The target was a rhodanese-like domain-containing protein from a Euryarchaeota archaeon.

Target sequence: MRSRIRGKISIDDLKKKMDSGEDIQIVDVRGRECCYDLGHIPGAVSIPLNEFEERAPRELDRERPVIVYCGSVSCTLSPRAAHLLSDNMGFADVSDYAGGIKEWQDTGSEVEK

Starting nanobody, numbered sequentially along the chain: QVQLVESGGGLVQAGASLRLSCAASGSFRFIRILIMGWYRQAPGKQRELVAAIQVGYGETNYADSVKGRFTISRDRAKNMVYLQMNSLKPEDTAVYYCNFELHRGDKAPESWGQGTQVTVSS

The predicted pose of the binder on its target:
Amino acid sequence: MRSRIRGKISIDDLKKKMDSGEDIQIVDVRGRECCYDLGHIPGAVSIPLNEFEERAPRELDRERPVIVYCGSVSCTLSPRAAHLLSDNMGFADVSDYAGGIKEWQDTGSEVEK
Amino acid sequence: QVQLVESGGGLVQAGASLRLSCAASGSFRFIRILIMGWYRQAPGKQRELVAAIQVGYGETNYADSVKGRFTISRDRAKNMVYLQMNSLKPEDTAVYYCNFELHRGDKAPESWGQGTQVTVSS
């Protein structure tokens, strides 16, 4: 049985991984039309939390790191998604980018549409 | 832009084996790929799906004509997808192409690569 502690990841560590070309899976768990389509972290895919149990195990690679995020530090969607991935779906390396899209934008970082 | 490069084709006798490889050019972003597939097109025929592999559970799908003889696989460390073709028949003669299906909403490559020719003599 694999034992995996879910972690949090800082904006600096996330940017370092993106800049190094590490093969990471960034997942935006906010609503698609309200949120993702209006701007998301570059390279992120949209899997809203209400679709997560159906889509995540089929669309994400369990052997590669997954980083989930949502709106801000007060958003509970991404910690819940991280829990589902690590505890229920067998993902080996899961991180929650707790600062979310708000911190990303507040630091002047580019978004993708 | 993503460009796909197929390799590993050749001229072989019936019963032989070949292994095809597919590489994406530039920095690869596997995060956007949902399904990786191999297709083939014989002269005068439409391009057909040969084999596909999904990212999630690794489910595979094969055309009936190749089941038991062909195996699709991927090498995550090298960011490659392969088609192992065993017990080749003259009917397998075609140009083989790889292509990827992306997550909905991602911009996808619109074009196919040059492909790799497989010719099986009797």

All structures and binding outcomes described here were predicted by computation, and none was measured in an experiment.

The first candidate carried R32L and Y57F, and it was disfavored by the calculation relative to the starting design, which served as the reference. Binder R32, in CDR1, had lain against target G43 and formed a salt bridge with target E112. Binder Y57, in CDR2, had rested on target P57, R58 and R62. Leucine cannot form a salt bridge and phenylalanine lacks the tyrosine hydroxyl, so either loss may have mattered. The candidate could not be placed reliably on the target, leaving its contacts unknown.

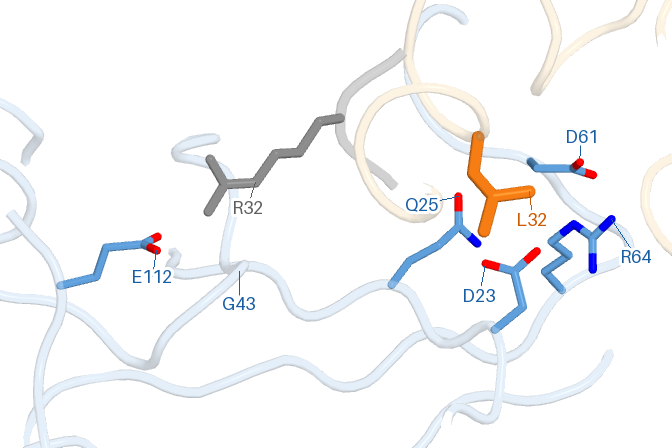
Binder R32L is overlaid on the reference pose, with the old side chain gray, the new one orange and target residues, including Q25, G43 and E112, blue. The close-ups each come from a single predicted structure, whose polar contacts are dashed; the text follows the consensus of the predictions, so the two can differ.

Combining L34I, Y57L and L102Y was predicted to be damaging. In the reference, CDR1 residue L34 lay against target E59, while CDR3 residue L102 had no stable partner. The changes moved a branch point at 34, removed the ring at 57 and added one at 102. With no dependable model of the complex, their effects could not be separated.

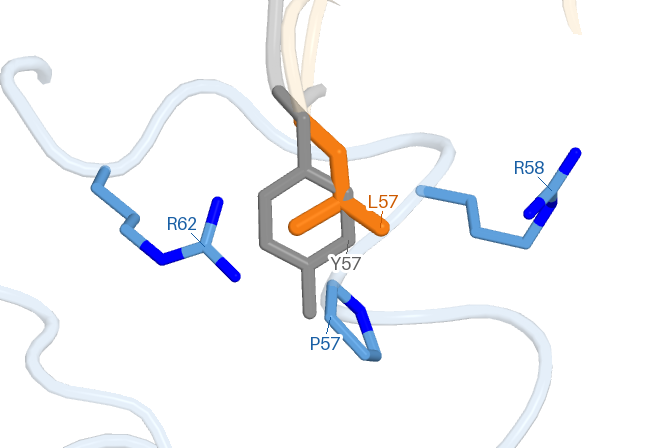
Binder Y57L is shown with target P57, R58 and R62.

The CDR3 pair H103I and R104V was also disfavored. Binder H103 had contacted target V45 and hydrogen-bonded to target E59, and the backbone of binder R104 had bonded to target R32. Valine removed a positive charge from beside that arginine, but isoleucine could not replace the histidine's hydrogen bond, a possible reason why no clear binding mode emerged.

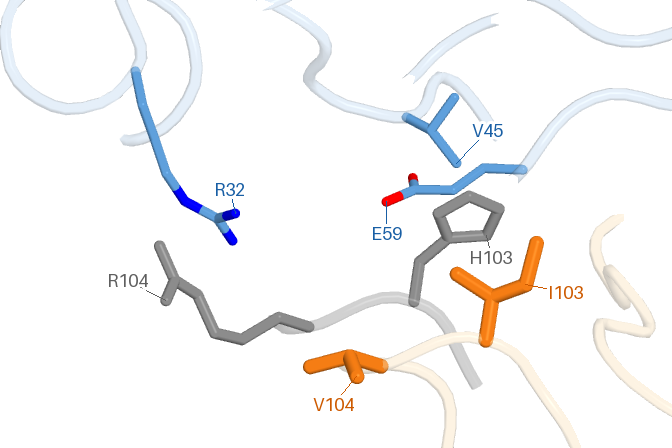
Binder H103I and R104V appear beside target R32, V45 and E59.

For Y57F with G105P, the predicted effect was damaging, and the binder's placement was uncertain. Binder G105 had only grazed target R32, but proline restricts the backbone far more than glycine and might have reshaped CDR3. Losing the hydroxyl at binder position 57 was another possible cause.

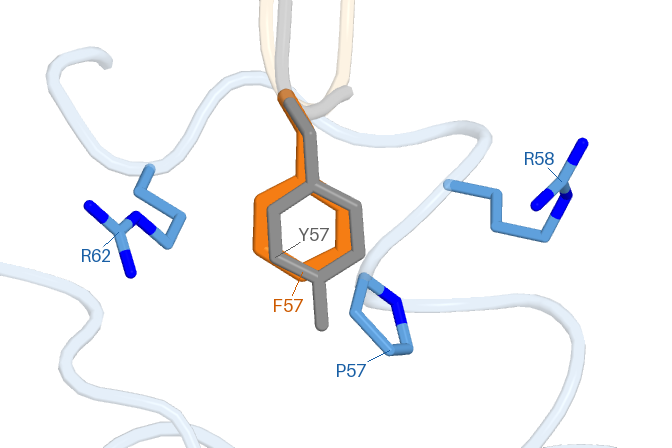
Target P57, R58 and R62 are drawn around binder Y57F.

R32Y and L34Y, which put two tyrosines into CDR1, were disfavored by the calculation. They removed the charge that had paired with target E112 and enlarged the side chain next to target E59. Lost attraction or crowding could account for the result, although there was no trustworthy structure to show either.

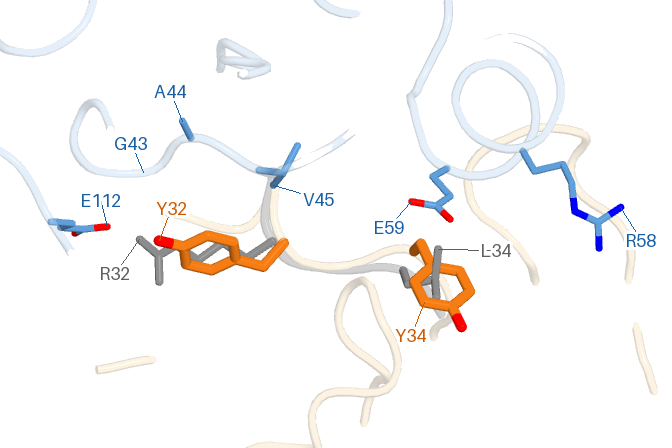
Binder R32Y and L34Y are shown with target G43, V45, E59 and E112.

The candidate with R104Y and D106S was predicted to be advantageous and became the reference. Binder R104 had held a positive charge near target R32. The neutral Y104 instead lay against target R32, Y36 and D37 and hydrogen-bonded to D37, plausibly replacing repulsion with a useful ring contact. Binder D106 had brushed target Y36 and V45, whereas S106 had no lasting partner. The nanobody also shifted: its R32 gave up target E112 and bonded to the backbone of target I24, while its V55 and R76 lost contact with target L60 and E63, respectively. Neither change could be credited alone.

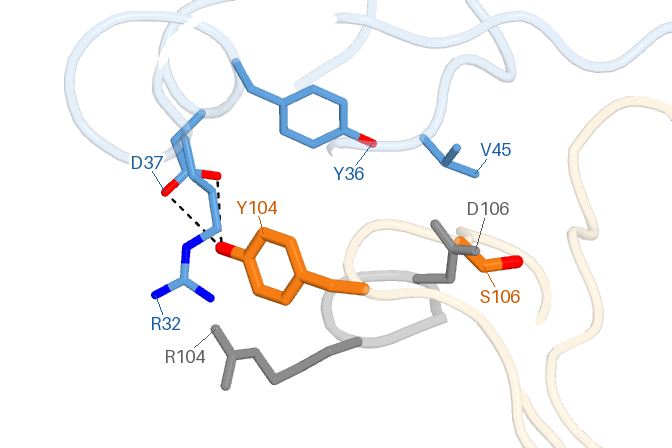
Binder R104Y and D106S appear with target R32, Y36, D37 and V45.

Against this new reference, F30L, Y57L and S106D together were strongly disfavored, yielding no reliable complex. Binder F30, in CDR1, had covered target P42 and G43, and binder Y57 had still met target P57, R58 and R62. The candidate thus shrank two contacting side chains while returning a negative charge to CDR3.

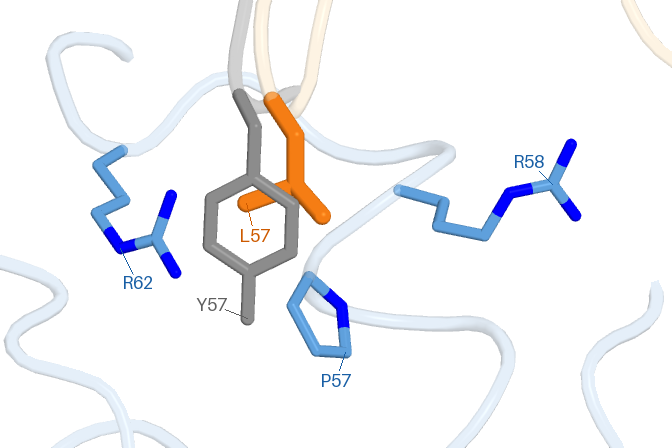
Binder Y57L is drawn next to target P57, R58 and R62.

With only F30L and S106D, the next candidate was predicted to be severely damaged as well. Keeping binder Y57 did not preserve a defined binding mode. The cause therefore appeared to be the lost ring beside target P42 and G43, the restored aspartate, or their combination.

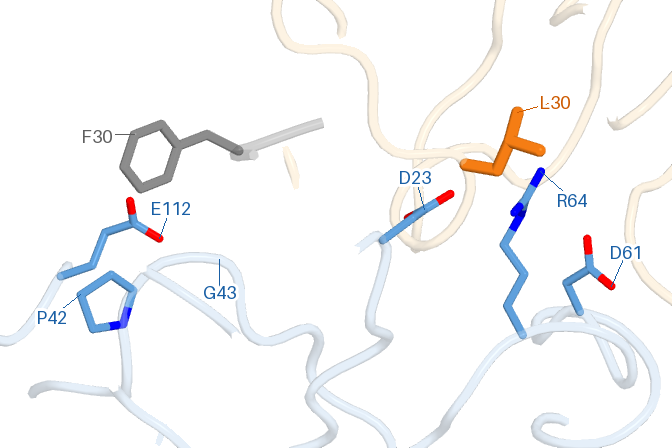
Binder F30L is superimposed on the reference pose near target D23, P42, G43 and E112.

F30L and S106D, joined by T60A, were again heavily disfavored. Binder T60, in CDR2, had made no persistent contact with the target, and trimming it to alanine did not restore a credible complex. The effects of the other two changes remained entangled.

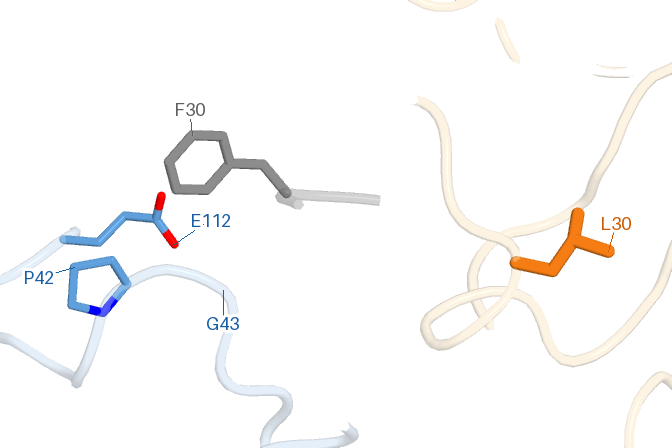
Target P42, G43 and E112 are shown with binder F30L, laid onto the reference pose.

The set F30K, H103K and Y104F was predicted to be highly damaging, with no settled placement. Flexible, charged lysines replaced binder F30, beside target P42 and G43, and binder H103, which had touched target V45 and bonded to the backbone of target E59. Phenylalanine at 104 kept the ring but lacked the hydroxyl suited to target D37. Any of these losses could have contributed.

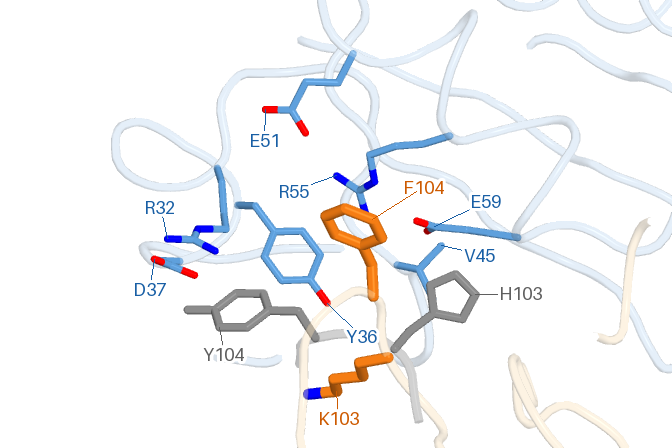
Binder Y104F and H103K are overlaid on the reference pose among target R32, Y36, D37, V45 and E59.

A candidate bearing R32T, Q54R and Y57W was strongly disfavored by the calculation. In the reference, binder R32 formed a salt bridge with target D23, bonded to the target I24 backbone and leaned on target V45. Threonine was probably too short to do the same. Arginine at binder position 54 may also have repelled target R58, which the glutamine had just reached, and tryptophan needed more room at 57. The resulting model was too uncertain to check these ideas.

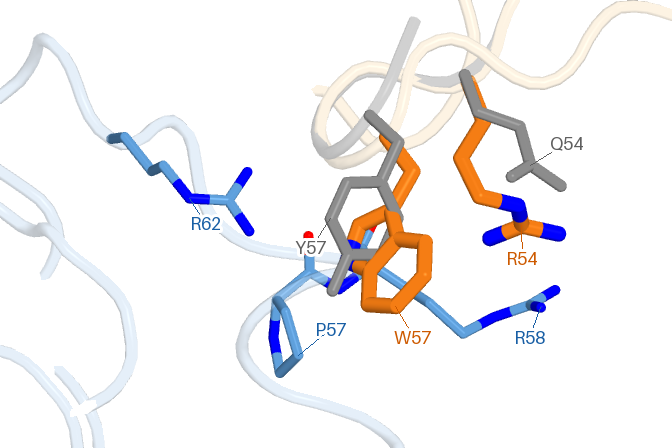
Binder Y57W and Q54R appear with target P57, R58 and R62.

L34V, G56V and Y104S were together predicted to be very damaging, leaving the binding mode unresolved. The backbone of binder G56 had hydrogen-bonded to target R58 and R62, and valine might not have adopted the same geometry. The other changes shortened the side chain facing target E59 and removed the ring from beside target R32, Y36 and D37.

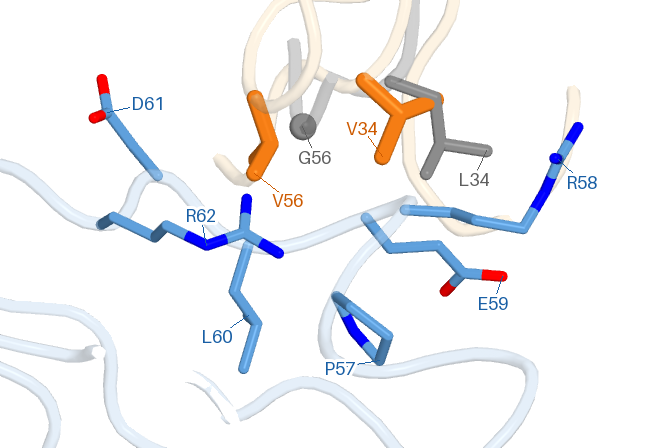
Binder G56V and L34V are placed on the reference pose along target P57 through R62.

The combination of F30L, Y57L and P109Q was strongly favored by the calculation and became the reference. The nanobody settled differently. Where binder F30 had met target P42 and G43, L30 reached target I24, I26 and G43, an aliphatic patch that should suit leucine. Binder L57 kept target P57 and R58 but released R62. Position 109, in CDR3, had no stable contact before or after, so contacts did not explain any part it played.

In the shifted complex, binder R32 left the target I24 backbone, lay against target Q25 and bonded to the target E59 backbone. Binder Y104 now bonded to target E112 and the G43 backbone, and binder S106 engaged target Y36 and S46. Binder G56 lost its bond to target R58, and binder H103 left target V45. The same two leucines had been strongly disfavored alongside S106D, which suggested that their value depended on keeping S106, gaining Q109, or both.

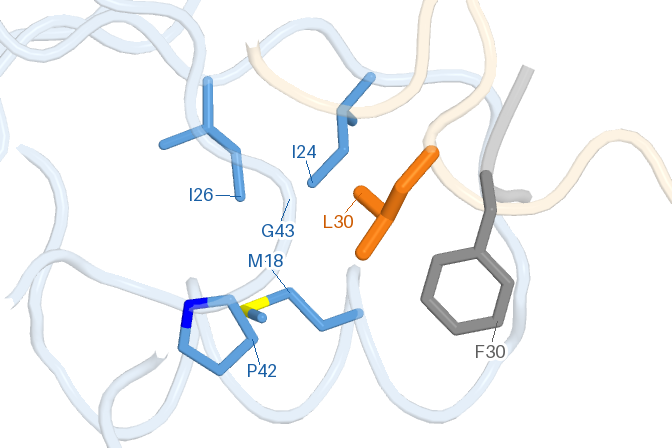
Binder F30L is shown with target M18, I24, I26, P42 and G43, with the old binder laid onto the new pose.

Introducing R32V, Y104T and G105Y into this reference was predicted to be severely damaging, and no convincing complex formed. Valine could not reproduce the arginine's bond to the target E59 backbone, and threonine probably could not span target G43 and E112. Tyrosine also added bulk where binder G105 had skimmed target Y36, G43, A44 and V45.

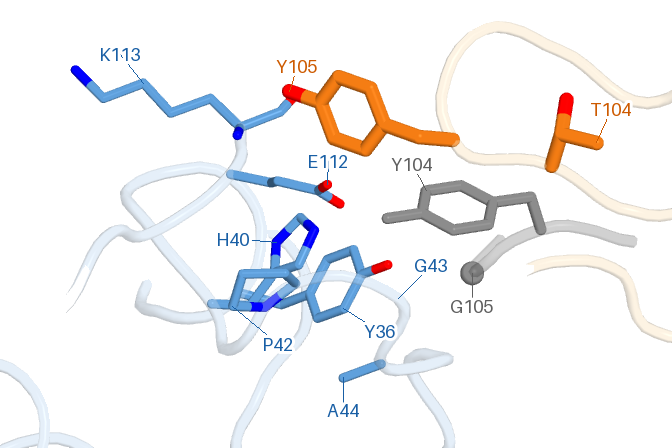
Binder G105Y and Y104T are superimposed on the reference pose near target Y36, G43, A44 and E112.

The CDR2 changes L57Y and E59D were predicted to be tolerated, with no appreciable gain or loss, and the reference was kept. Binder Y57 regained target R62 while retaining target P57 and R58. Binder E59 had formed a salt bridge with target R58, which the shorter aspartate hardly reached. The two effects may have cancelled, or both may have been small.

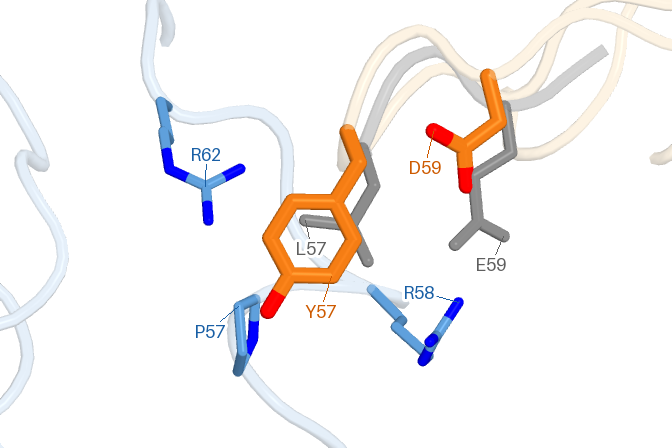
Binder L57Y and E59D are drawn with target P57, R58 and R62.

Pairing Q54D with Y104R was heavily disfavored, and the candidate's position could not be established. Aspartate at binder position 54 might have attracted target R58, and arginine at 104 might have paired with target E112. Charge matching was evidently not enough, perhaps because the tyrosine's fit against target G43 and E112 mattered more.

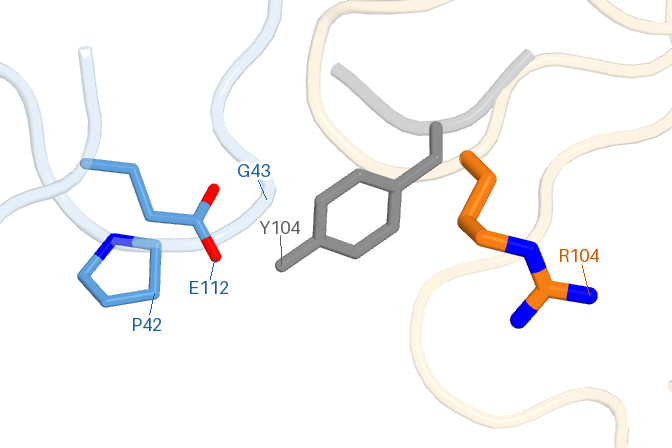
Binder Y104R is overlaid on the reference pose beside target P42, G43 and E112.

For L34V, V55S and G105S, the predicted effect was highly damaging. Binder V34 lost the leucine's faint contact with target E59, and binder S55 lost the valine's contact with target D61. Binder S105 did settle against target G43, but this apparently failed to offset those losses, or itself strained a loop better served by glycine.

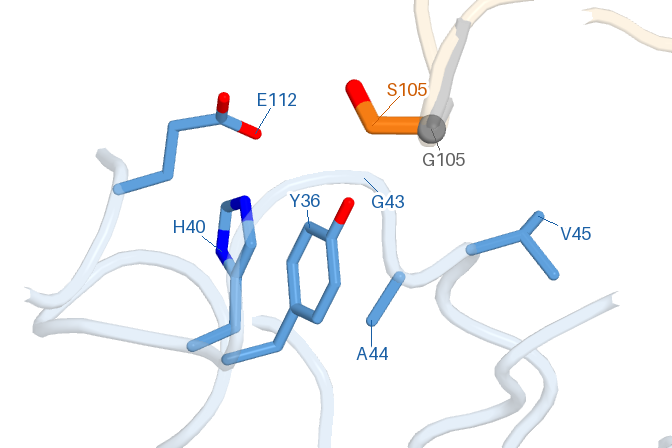
Binder G105S appears among target Y36, G43, A44 and V45.

The candidate containing R29I, L34M and Y104F was strongly disfavored and gave no dependable structure. Binder R29, in CDR1, had hydrogen-bonded to the target M18 backbone, and binder Y104 to target G43 and E112. Isoleucine and phenylalanine lack the side-chain groups for such bonds, a plausible explanation, although methionine near target E59 could also have contributed.

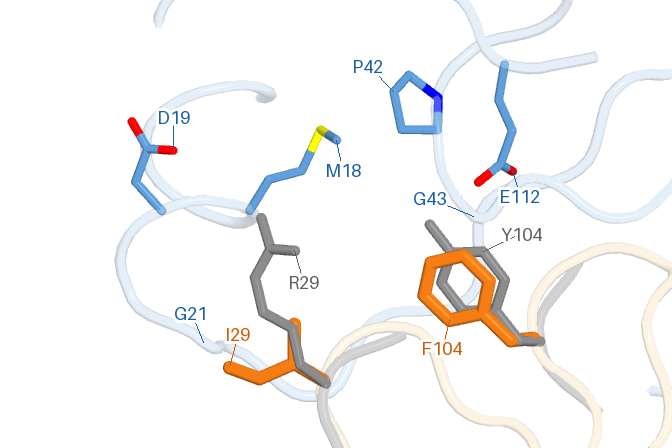
Binder Y104F and R29I are shown with target M18, D19, G43 and E112.

Together, L30V and L34H were predicted to be very damaging. Valine may have been too short to reach target I24 and I26, while histidine introduced a polar ring where binder L34 had lightly touched target E59. The binder's orientation was too uncertain to distinguish these possibilities.

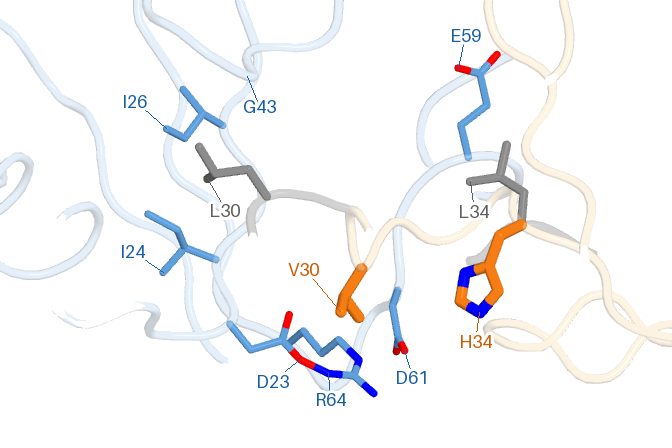
Binder L30V and L34H are laid onto the reference pose near target I24, I26, G43 and E59.

The best design overall carried F30L, Y57L, R104Y, D106S and P109Q. It was strongly favored over the starting nanobody by the calculation, and its interface was predicted with moderate confidence.

Final sequence: QVQLVESGGGLVQAGASLRLSCAASGSFRLIRILIMGWYRQAPGKQRELVAAIQVGLGETNYADSVKGRFTISRDRAKNMVYLQMNSLKPEDTAVYYCNFELHYGSKAQESWGQGTQVTVSS

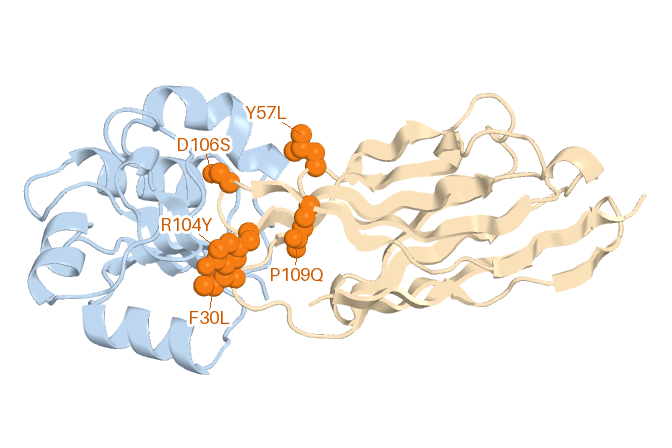
The whole final complex is shown with the target pale blue, the binder pale orange and the side chains that differ from the start as orange spheres.

For this target, the predictions favored nonpolar contacts flanked by hydrogen bonds, often to the target's backbone. Because the changes always came in groups, the preference at each position remained an inference. In CDR1, the favored binder placed leucine at 30 against target I24 and I26, with long arginines at 29 and 32 reaching the backbones of target M18 and E59. In CDR3, tyrosine at 104 offered both a ring and a hydroxyl to target G43 and E112, followed by glycine at 105 and a small, neutral serine at 106 for target Y36 and S46.

In CDR2, valine at 55 and glycine at 56 met target D61 and R62. Leucine at 57 with glutamate at 59 served the surface around target R58, and tyrosine with aspartate did about as well. The binder's framework added contacts from R76 to target E63 and from N79 to target R64.

The calculation disfavored every combination that replaced binder R32, L34 or G105, removed Y104 or restored aspartate at 106. It argued for keeping those hydrogen-bonding groups and the small residues of CDR3, and for judging each side chain together with the rest of the design, since the same leucines appeared in both strongly favored and strongly disfavored candidates.